Designing a nanobody against the sulfurtransferase TusA

The starting design is a nanobody of 119 residues with no reliably predicted position on its target, the sulfurtransferase TusA from Alphaproteobacteria. Every structure and binding outcome here is computed rather than measured.

Target sequence: MKYAVENKEIILDTSGTECPIPVLKARKLSQNLKDGCIVKVIATDPLAEVDFKHYCEQSQYIYLDCKKEKEKFIIRYKFKKKSS

Starting nanobody: QVKLEESGGGLVQAGRSLRLSCAASEHLSSINAMGWFRQAPGKERESVAVIIISSGITSYADSVKGRFTISRDNAKKTLYLQMNSLKPEDTAVYYCAARRIGYGSKLSWGQGTQVTVSS

Modelled complex:
């Protein structure tokens, strides 16, 4: 899985994919994340913002924000490792 | 595919309100997400408000937060957009969209309803 580190953020590019692929990529990425890191998702799916809000709620991650840049959504959330 | 029919658009003065409706061809329990999008002349279509049907989680464009409210009525198979404090910048064709539950499902789109806000 492709990702990059930029400005203390993990960048996950899901451009060109549609539900459920962006969230599936995020779930796979989570296997390698440290507690408290921030994930920056690049998405082109029109529903990506609400899908990631739902994903964060279900996973108990912290949804931060979403910004639209041209035809892309830039979504940020904070990863939280589960203790139990 | 889910068939969607929008209604409630029209010409309205700035500062007033409109409520858009989107009737779905099937019960909302088979739908994963629904939403409202809009497209003004010469601009790209943009998300206005979206809801995950099972959880009720919503998302709004920054430009409409605090003014627009998405809701639904399961019994009527209908999605709503309450648009308050309308501005000329809200002038656009408003589209309803829905995505069925299921892997690989794509958005279904309505034909759109025109909203025109005059100053």
């Amino acid at each position: 899985m492709k990702y990059a580190v930029e400005n203390k953020e993990i960048i996950l590019d899901t451009s060109g994919t549609e539900c459920p692929i962006p969230v599936l990529k995020a779930r796979k990425l989570s296997q390698n994340l440290k507690d408290g890191c921030i994930v920056k998702v690049i998405a082109t799916d029109p529903l990506a913002e609400v899908d990631f809000k739902h994903y964060c709620e279900q996973s108990q991650y912290i949804y931060l924000d979403c910004k639209k840049e041209k035809e892309k959504f830039i979504i940020r959330y904070k990863f939280k490792k589960k203790s139990s | 595919q889910v068939k969607l029919e929008e209604s409630g658009g029209g010409l309205v003065q700035a500062g007033r309100s409109l409520r858009l409706s989107c009737a779905a061809s099937e019960h909302l329990s088979s739908i994963n997400a629904m939403g409202w999008f809009r497209q003004a002349p010469g601009k790209e279509r943009e998300s206005v408000a979206v809801i995950i049907i099972s959880s009720g989680i919503t998302s709004y464009a920054d430009s409409v937060k605090g003014r627009f409210t998405i809701s639904r009525d399961n019994a009527k198979k209908t999605l709503y957009l309450q648009m308050n404090s309308l501005k000329p910048e809200d002038t656009a064709v408003y589209y309803c969209a829905a995505r069925r539950i299921g892997y690989g499902s794509k958005l279904s789109w309505g034909q759109g309803t025109q909203v025109t806000v005059s100053s």

Residues are numbered sequentially along each chain, not by an antibody scheme. Mutations are always in the binder, and each variant is built on and compared with the reference, the best design so far.

The V50K+S55L variant's affinity probably sinks below that of the starting design. Both mutations lie in CDR2, where one adds a charge and the other trades a hydroxyl for a hydrophobic group. Neither design settles on the target, so contacts cannot explain the difference.

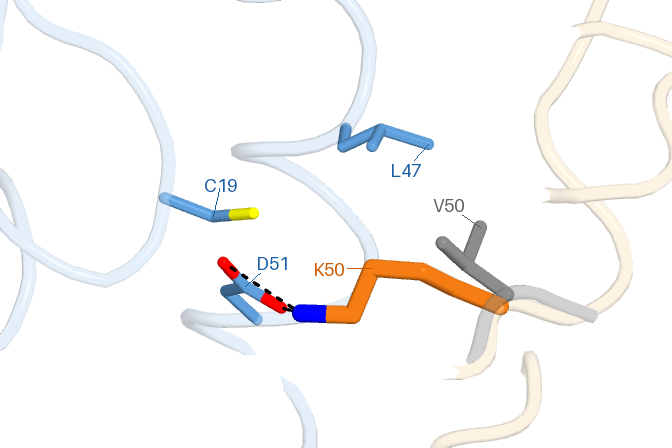
V50K with target Cys19, Leu47 and Asp51, the old binder laid onto the new pose; in close-ups the old side chain is gray, the new one orange and the target blue. Only one of the repeated predictions is pictured each time, with dashes for its possible hydrogen bonds; the description keeps to bonds found in a majority of the models.

Carrying N32R+I57V+S105N, the binder is predicted to attach more firmly, and this becomes the reference. A defined pose appears. In CDR1, Arg32 rests against target Cys19 and forms a salt bridge with target Asp51. In CDR2, Val57 lies against the target's helical Lys53 and His54, while Asn105 in CDR3 grazes target Glu18. Charge pairing and nonpolar packing may both help, but their contributions cannot be separated.

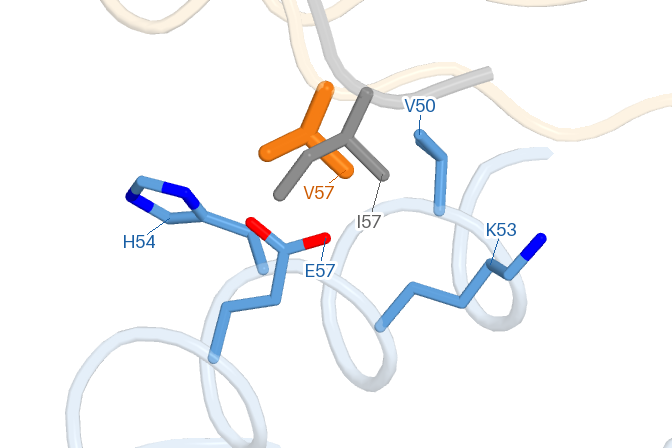
I57V with target Val50, Lys53, His54 and Glu57.

The modelled interaction of the R32K+V50I variant loses strength against the reference, and the pose becomes uncertain. Lysine keeps the charge that paired with target Asp51 but offers fewer hydrogen-bonding groups. Isoleucine adds bulk where binder Val50 fits against target Leu47 and Val50. Either conservative change could be responsible.

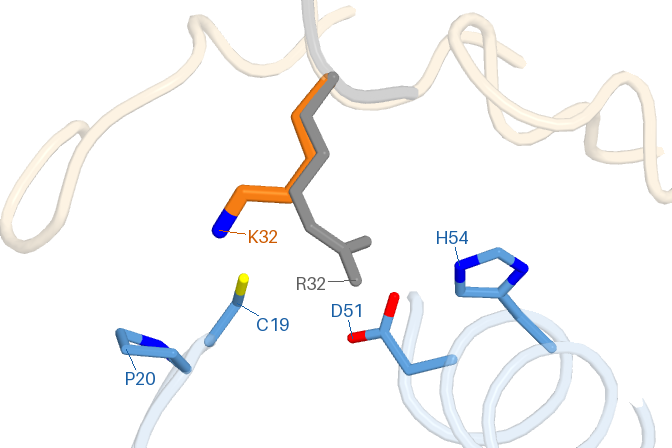
R32K laid onto the earlier pose, with target Cys19, Pro20, Asp51 and His54.

For I52F+Y103T, predicted affinity is lower, again without a dependable pose. In the reference, Ile52 of CDR2 contacts target Val50 and His54, and Tyr103 of CDR3 covers target Pro20 and Ile21. The new phenylalanine may fit poorly, or threonine may be too small to replace the tyrosine ring.

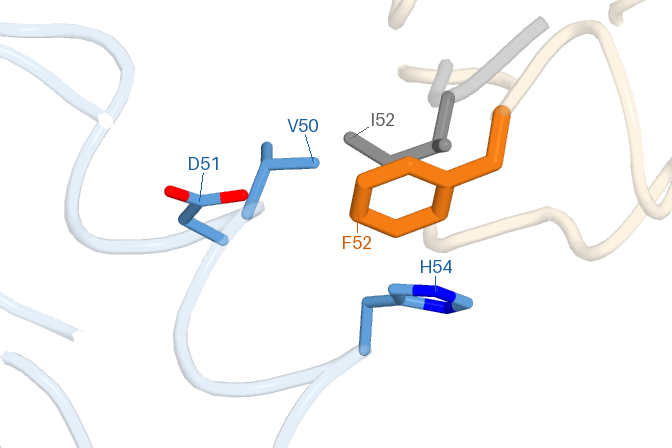
I52F with target Val50, Asp51 and His54.

The I52A+Y103E variant's affinity probably falls far below the reference, and its placement is unresolved. Alanine shortens the side chain facing target Val50 and His54, while glutamate puts a charge where a ring met nonpolar Pro20 and Ile21 on the target. Both are plausible costs.

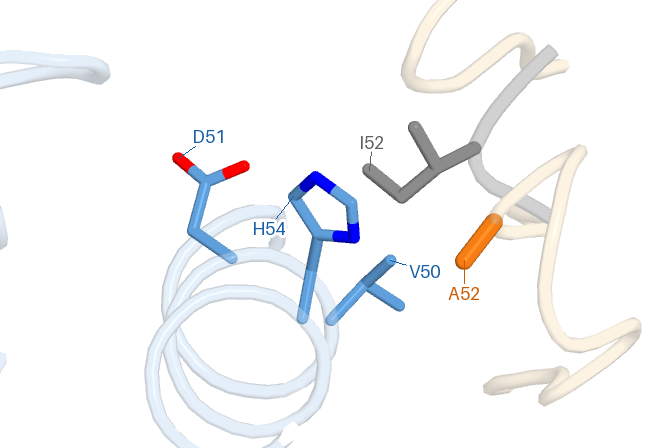
I52A with target Val50, Asp51 and His54.

With T58Y, the binder is expected to attach about as firmly as the reference, which stays in place. Thr58 in CDR2 makes a backbone hydrogen bond to target Lys53, whereas tyrosine only brushes target Val50 and Lys53. The large ring apparently finds little to grip, and the missing bond has no evident cost.

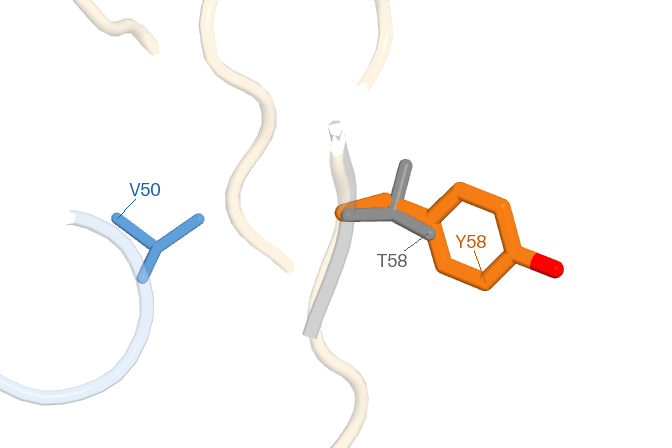
T58Y with target Val50.

The interaction made by R32D+N105S gains predicted strength, and these mutations are carried forward. Asp32 gives up the salt bridge to target Asp51 and only skims Cys19, while the restored Ser105 has no lasting contact. Binder Arg99 in CDR3 now pairs with target Asp51 instead of Asp45, and framework Glu44 loses its bridge to target Lys68. Removing Arg32 may free Asp51 for a better-placed partner, although neither mutation is tested alone.

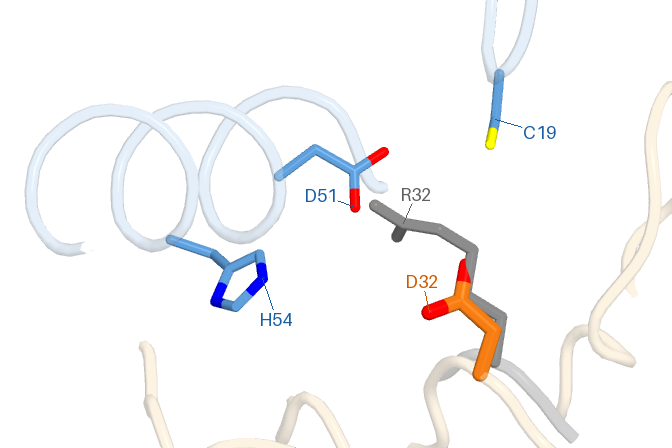
R32D with target Cys19, Asp51 and His54.

Variant K106R has lower computed affinity than the reference. Both lysine and arginine at this CDR3 position form a salt bridge with target Glu18, so the contacts do not explain the decline.

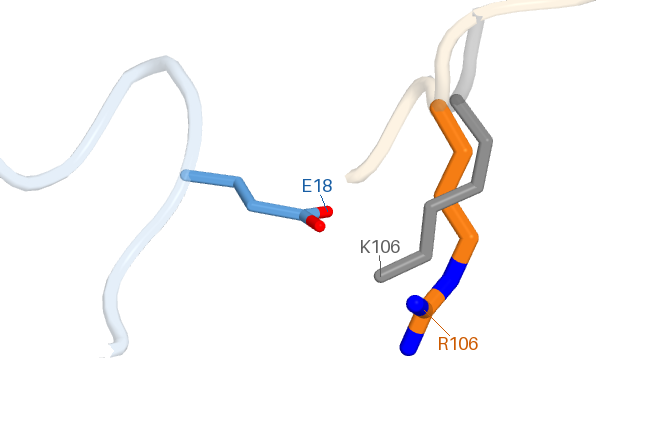
K106R with target Glu18.

The S59A+L107K variant's affinity probably drops far below the reference, and no clear pose remains. Ser59 in CDR2 hydrogen-bonds to target Glu49 and rests against that residue and Val50; alanine lacks the necessary hydroxyl. Leu107 in CDR3 meets target Leu47, a nonpolar partner poorly suited to lysine. Either mismatch might account for the loss.

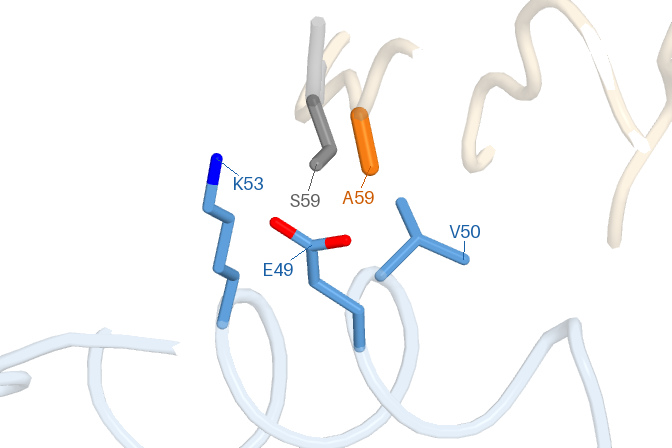
S59A with target Glu49, Val50 and Lys53.

Carrying S55L+T58S, the binder is predicted to hold much less firmly, with no settled position. Leucine cannot reproduce the side-chain hydrogen bonding available to Ser55, which bonds to target His54. Serine at 58 could in principle keep the backbone bond to target Lys53. Since 58 also tolerates tyrosine, S55L is the likelier cause, though it is not isolated.

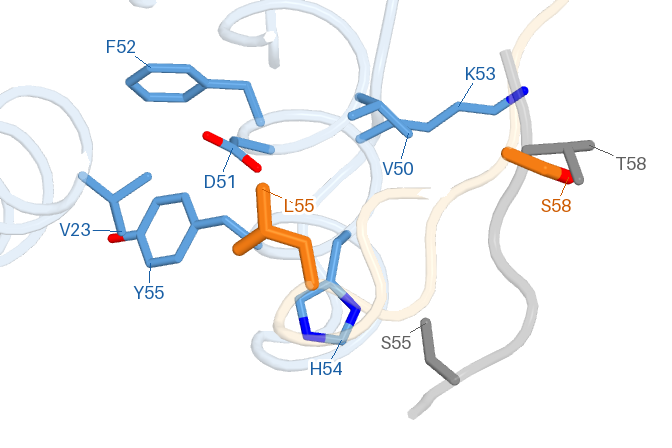
S55L+T58S laid onto the earlier pose, with target residues including Val50, Lys53 and His54.

The modelled interaction of I52A alone loses a great deal of strength, and the pose is no longer reliable. Here one mutation is enough. Alanine removes most of the side chain that meets target Val50 and His54, but this result cannot tell us whether lost packing or a change in the CDR2 loop is responsible.

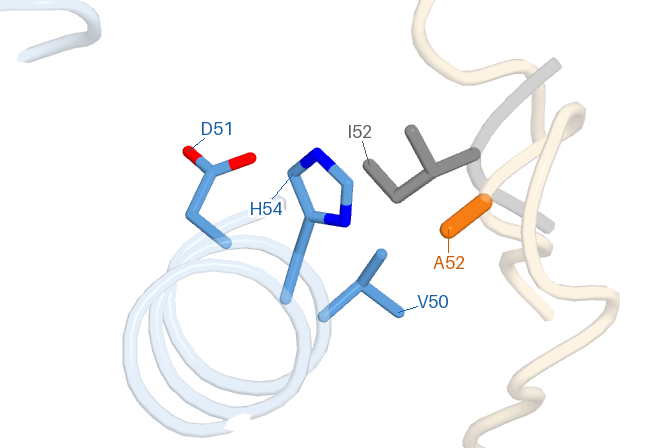
I52A with target Val50, Asp51 and His54.

For V57I+L107E, predicted affinity is far lower and placement is uncertain. Isoleucine enlarges the side chain lying against target Lys53 and His54, and glutamate brings a charge to target Leu47. Both charged replacements of binder Leu107 thus accompany large losses, suggesting a preference for a nonpolar residue, though each comes with another mutation.

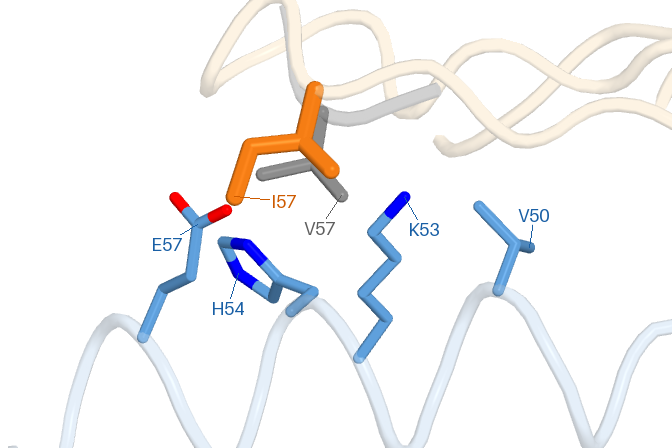
V57I laid onto the earlier pose, with target Val50, Lys53, His54 and Glu57.

The G104F+K106H variant's affinity probably slips below the reference. Gly104 in CDR3 lightly touches target Cys19 and Pro20, and phenylalanine, for all its size, only grazes Cys19. His106 makes a hydrogen bond to target Glu18 in place of the salt bridge, which may be a poorer exchange.

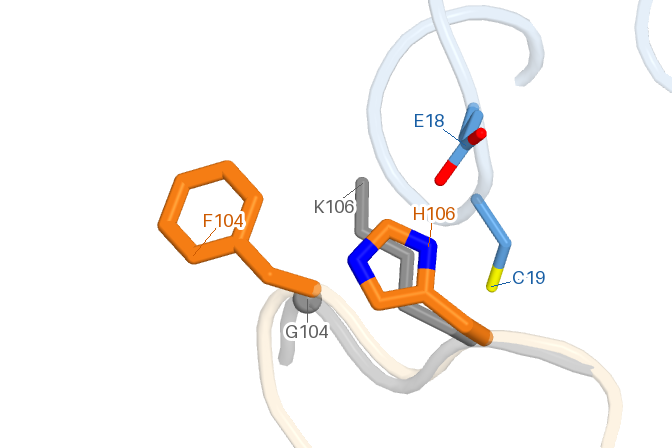
G104F+K106H with target Glu18 and Cys19.

With K106H alone, the binder is expected to attach less firmly, so the loss does not require G104F. Histidine makes only glancing contact with target Glu18. Being shorter than lysine and mostly uncharged, it probably cannot sustain the ion pair.

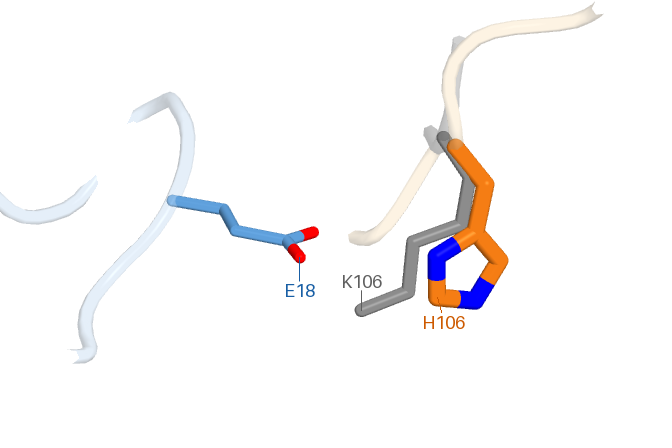
K106H with target Glu18.

The interaction made by V50Y is predicted to lose much of its strength, and a defined pose is lost too. Binder Val50 nestles against target Leu47 and Val50, where a tyrosine ring probably has no room. The lysine and isoleucine variants also fit a preference for a compact nonpolar residue, but only tyrosine is tested alone.

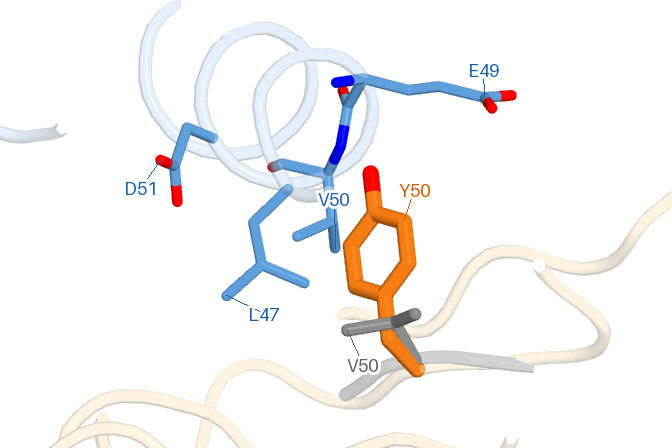
V50Y laid onto the earlier pose, with target Leu47, Glu49, Val50 and Asp51.

Variant I52G has higher computed affinity and becomes the reference. Glycine retains just a faint contact with target Val50, and the interface rearranges. Binder Ala33 now meets target Leu47, and framework Ser47 hydrogen-bonds to target Glu49. In exchange, binder Ser55 loses its bond to target His54, Ser59 its packing on target Val50, and Lys106 its bridge to target Glu18. Binder Asp32 also comes close to the like-charged target Asp51. Because alanine at 52 does so poorly, smaller is not simply better. Glycine may permit a backbone shape or close approach that even a methyl group prevents.

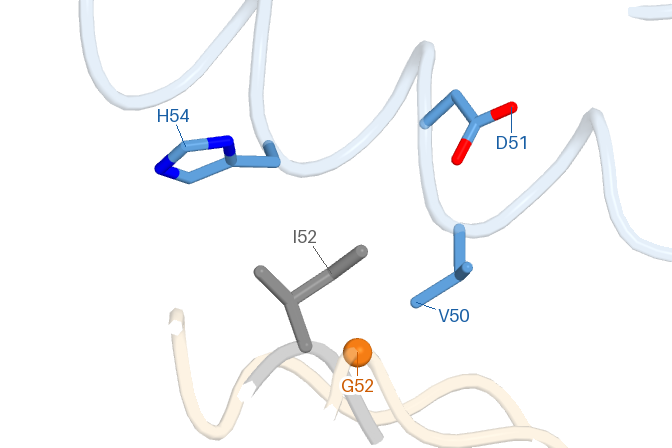
I52G with target Val50, Asp51 and His54.

The L28F+G102D+K106R variant's affinity probably stays about level with the reference, and the mutations are not kept. Position 28 in CDR1 and position 106 have no persistent target contact before or after, and Asp102 in CDR3 gives up glycine's light touch on target Cys19. Elsewhere, binder Glu44 meets target Lys70 and binder Asp32 is no longer close to target Asp51, with no clear net benefit.

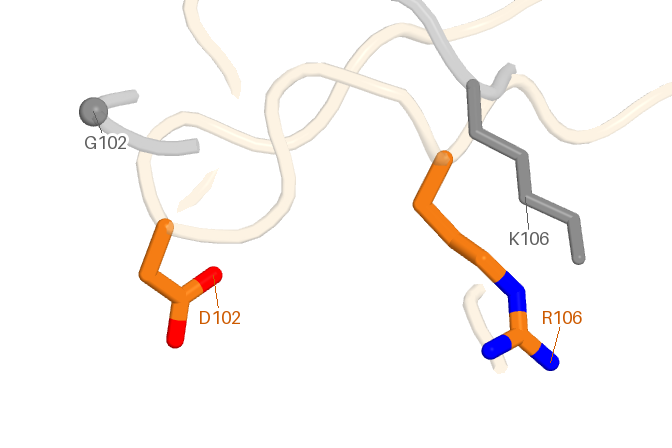
K106R and G102D, with no target residue near enough to be drawn.

Carrying I101R+K106R, the binder is predicted to attach more firmly, giving a new reference. Position 101 in CDR3 has no stable target contact as either residue. Arg106, however, recovers the salt bridge to target Glu18 and hydrogen-bonds to the backbone of target Cys19. Framework Phe37 and Glu44 gain contacts with target Phe73 and Lys70, respectively. The close approach of binder Asp32 to target Asp51 disappears, as does the packing of binder Leu107 on target Leu47. Since K106R brings no gain in earlier variants, its value seems to depend on context. Arg101 may help position the loop, but neither mutation can take sole credit.

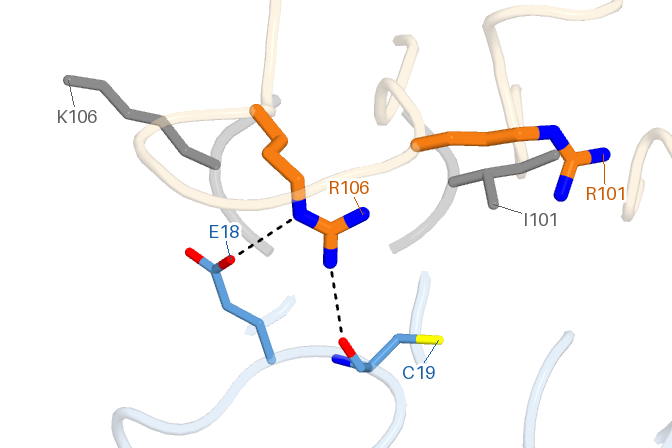
K106R and I101R with target Glu18 and Cys19.

This last variant is the best overall, with a confidently modelled interface and far better predicted binding than the start. It carries N32D+I52G+I57V+I101R+K106R.

Final nanobody: QVKLEESGGGLVQAGRSLRLSCAASEHLSSIDAMGWFRQAPGKERESVAVIGISSGVTSYADSVKGRFTISRDNAKKTLYLQMNSLKPEDTAVYYCAARRRGYGSRLSWGQGTQVTVSS

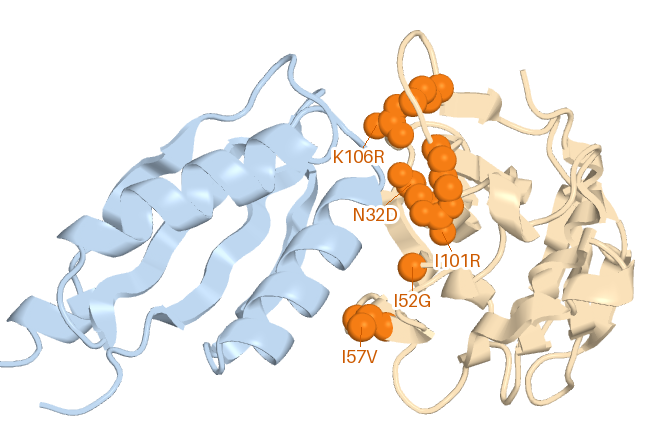
The final complex, with the target pale blue, the binder pale orange and side chains that differ from the start as orange spheres.

The predictions favor a binder that covers the target's nonpolar Pro46, Leu47 and Val50. Binder Phe37, Leu107 and Trp109 supply hydrophobic surface for Pro46, while Ala33, Phe37 and Val50 meet Leu47. Compact valines at binder positions 50 and 57 sit against the target helix, with flexible glycine favored at 52.

Around this core, the models favor positive charge for the target's acids: binder Arg99 for Asp45 and Asp51, and Arg106, in the company of Arg101, for Glu18. Binder serines 47 and 59 offer hydroxyls to target Glu49, and Ser55 rests on target His54. The backbones of binder Arg45 and Thr58 bond to target Lys68 and Lys53, respectively.

The clearest changes to avoid, each predicted to weaken binding on its own, are tyrosine at binder position 50, alanine at 52 and histidine at 106. With less certainty, because they appear only in combinations, the predictions also disfavor leucine at 55, isoleucine at 57, removal of the Ser59 hydroxyl or the Tyr103 ring, and charge at 107.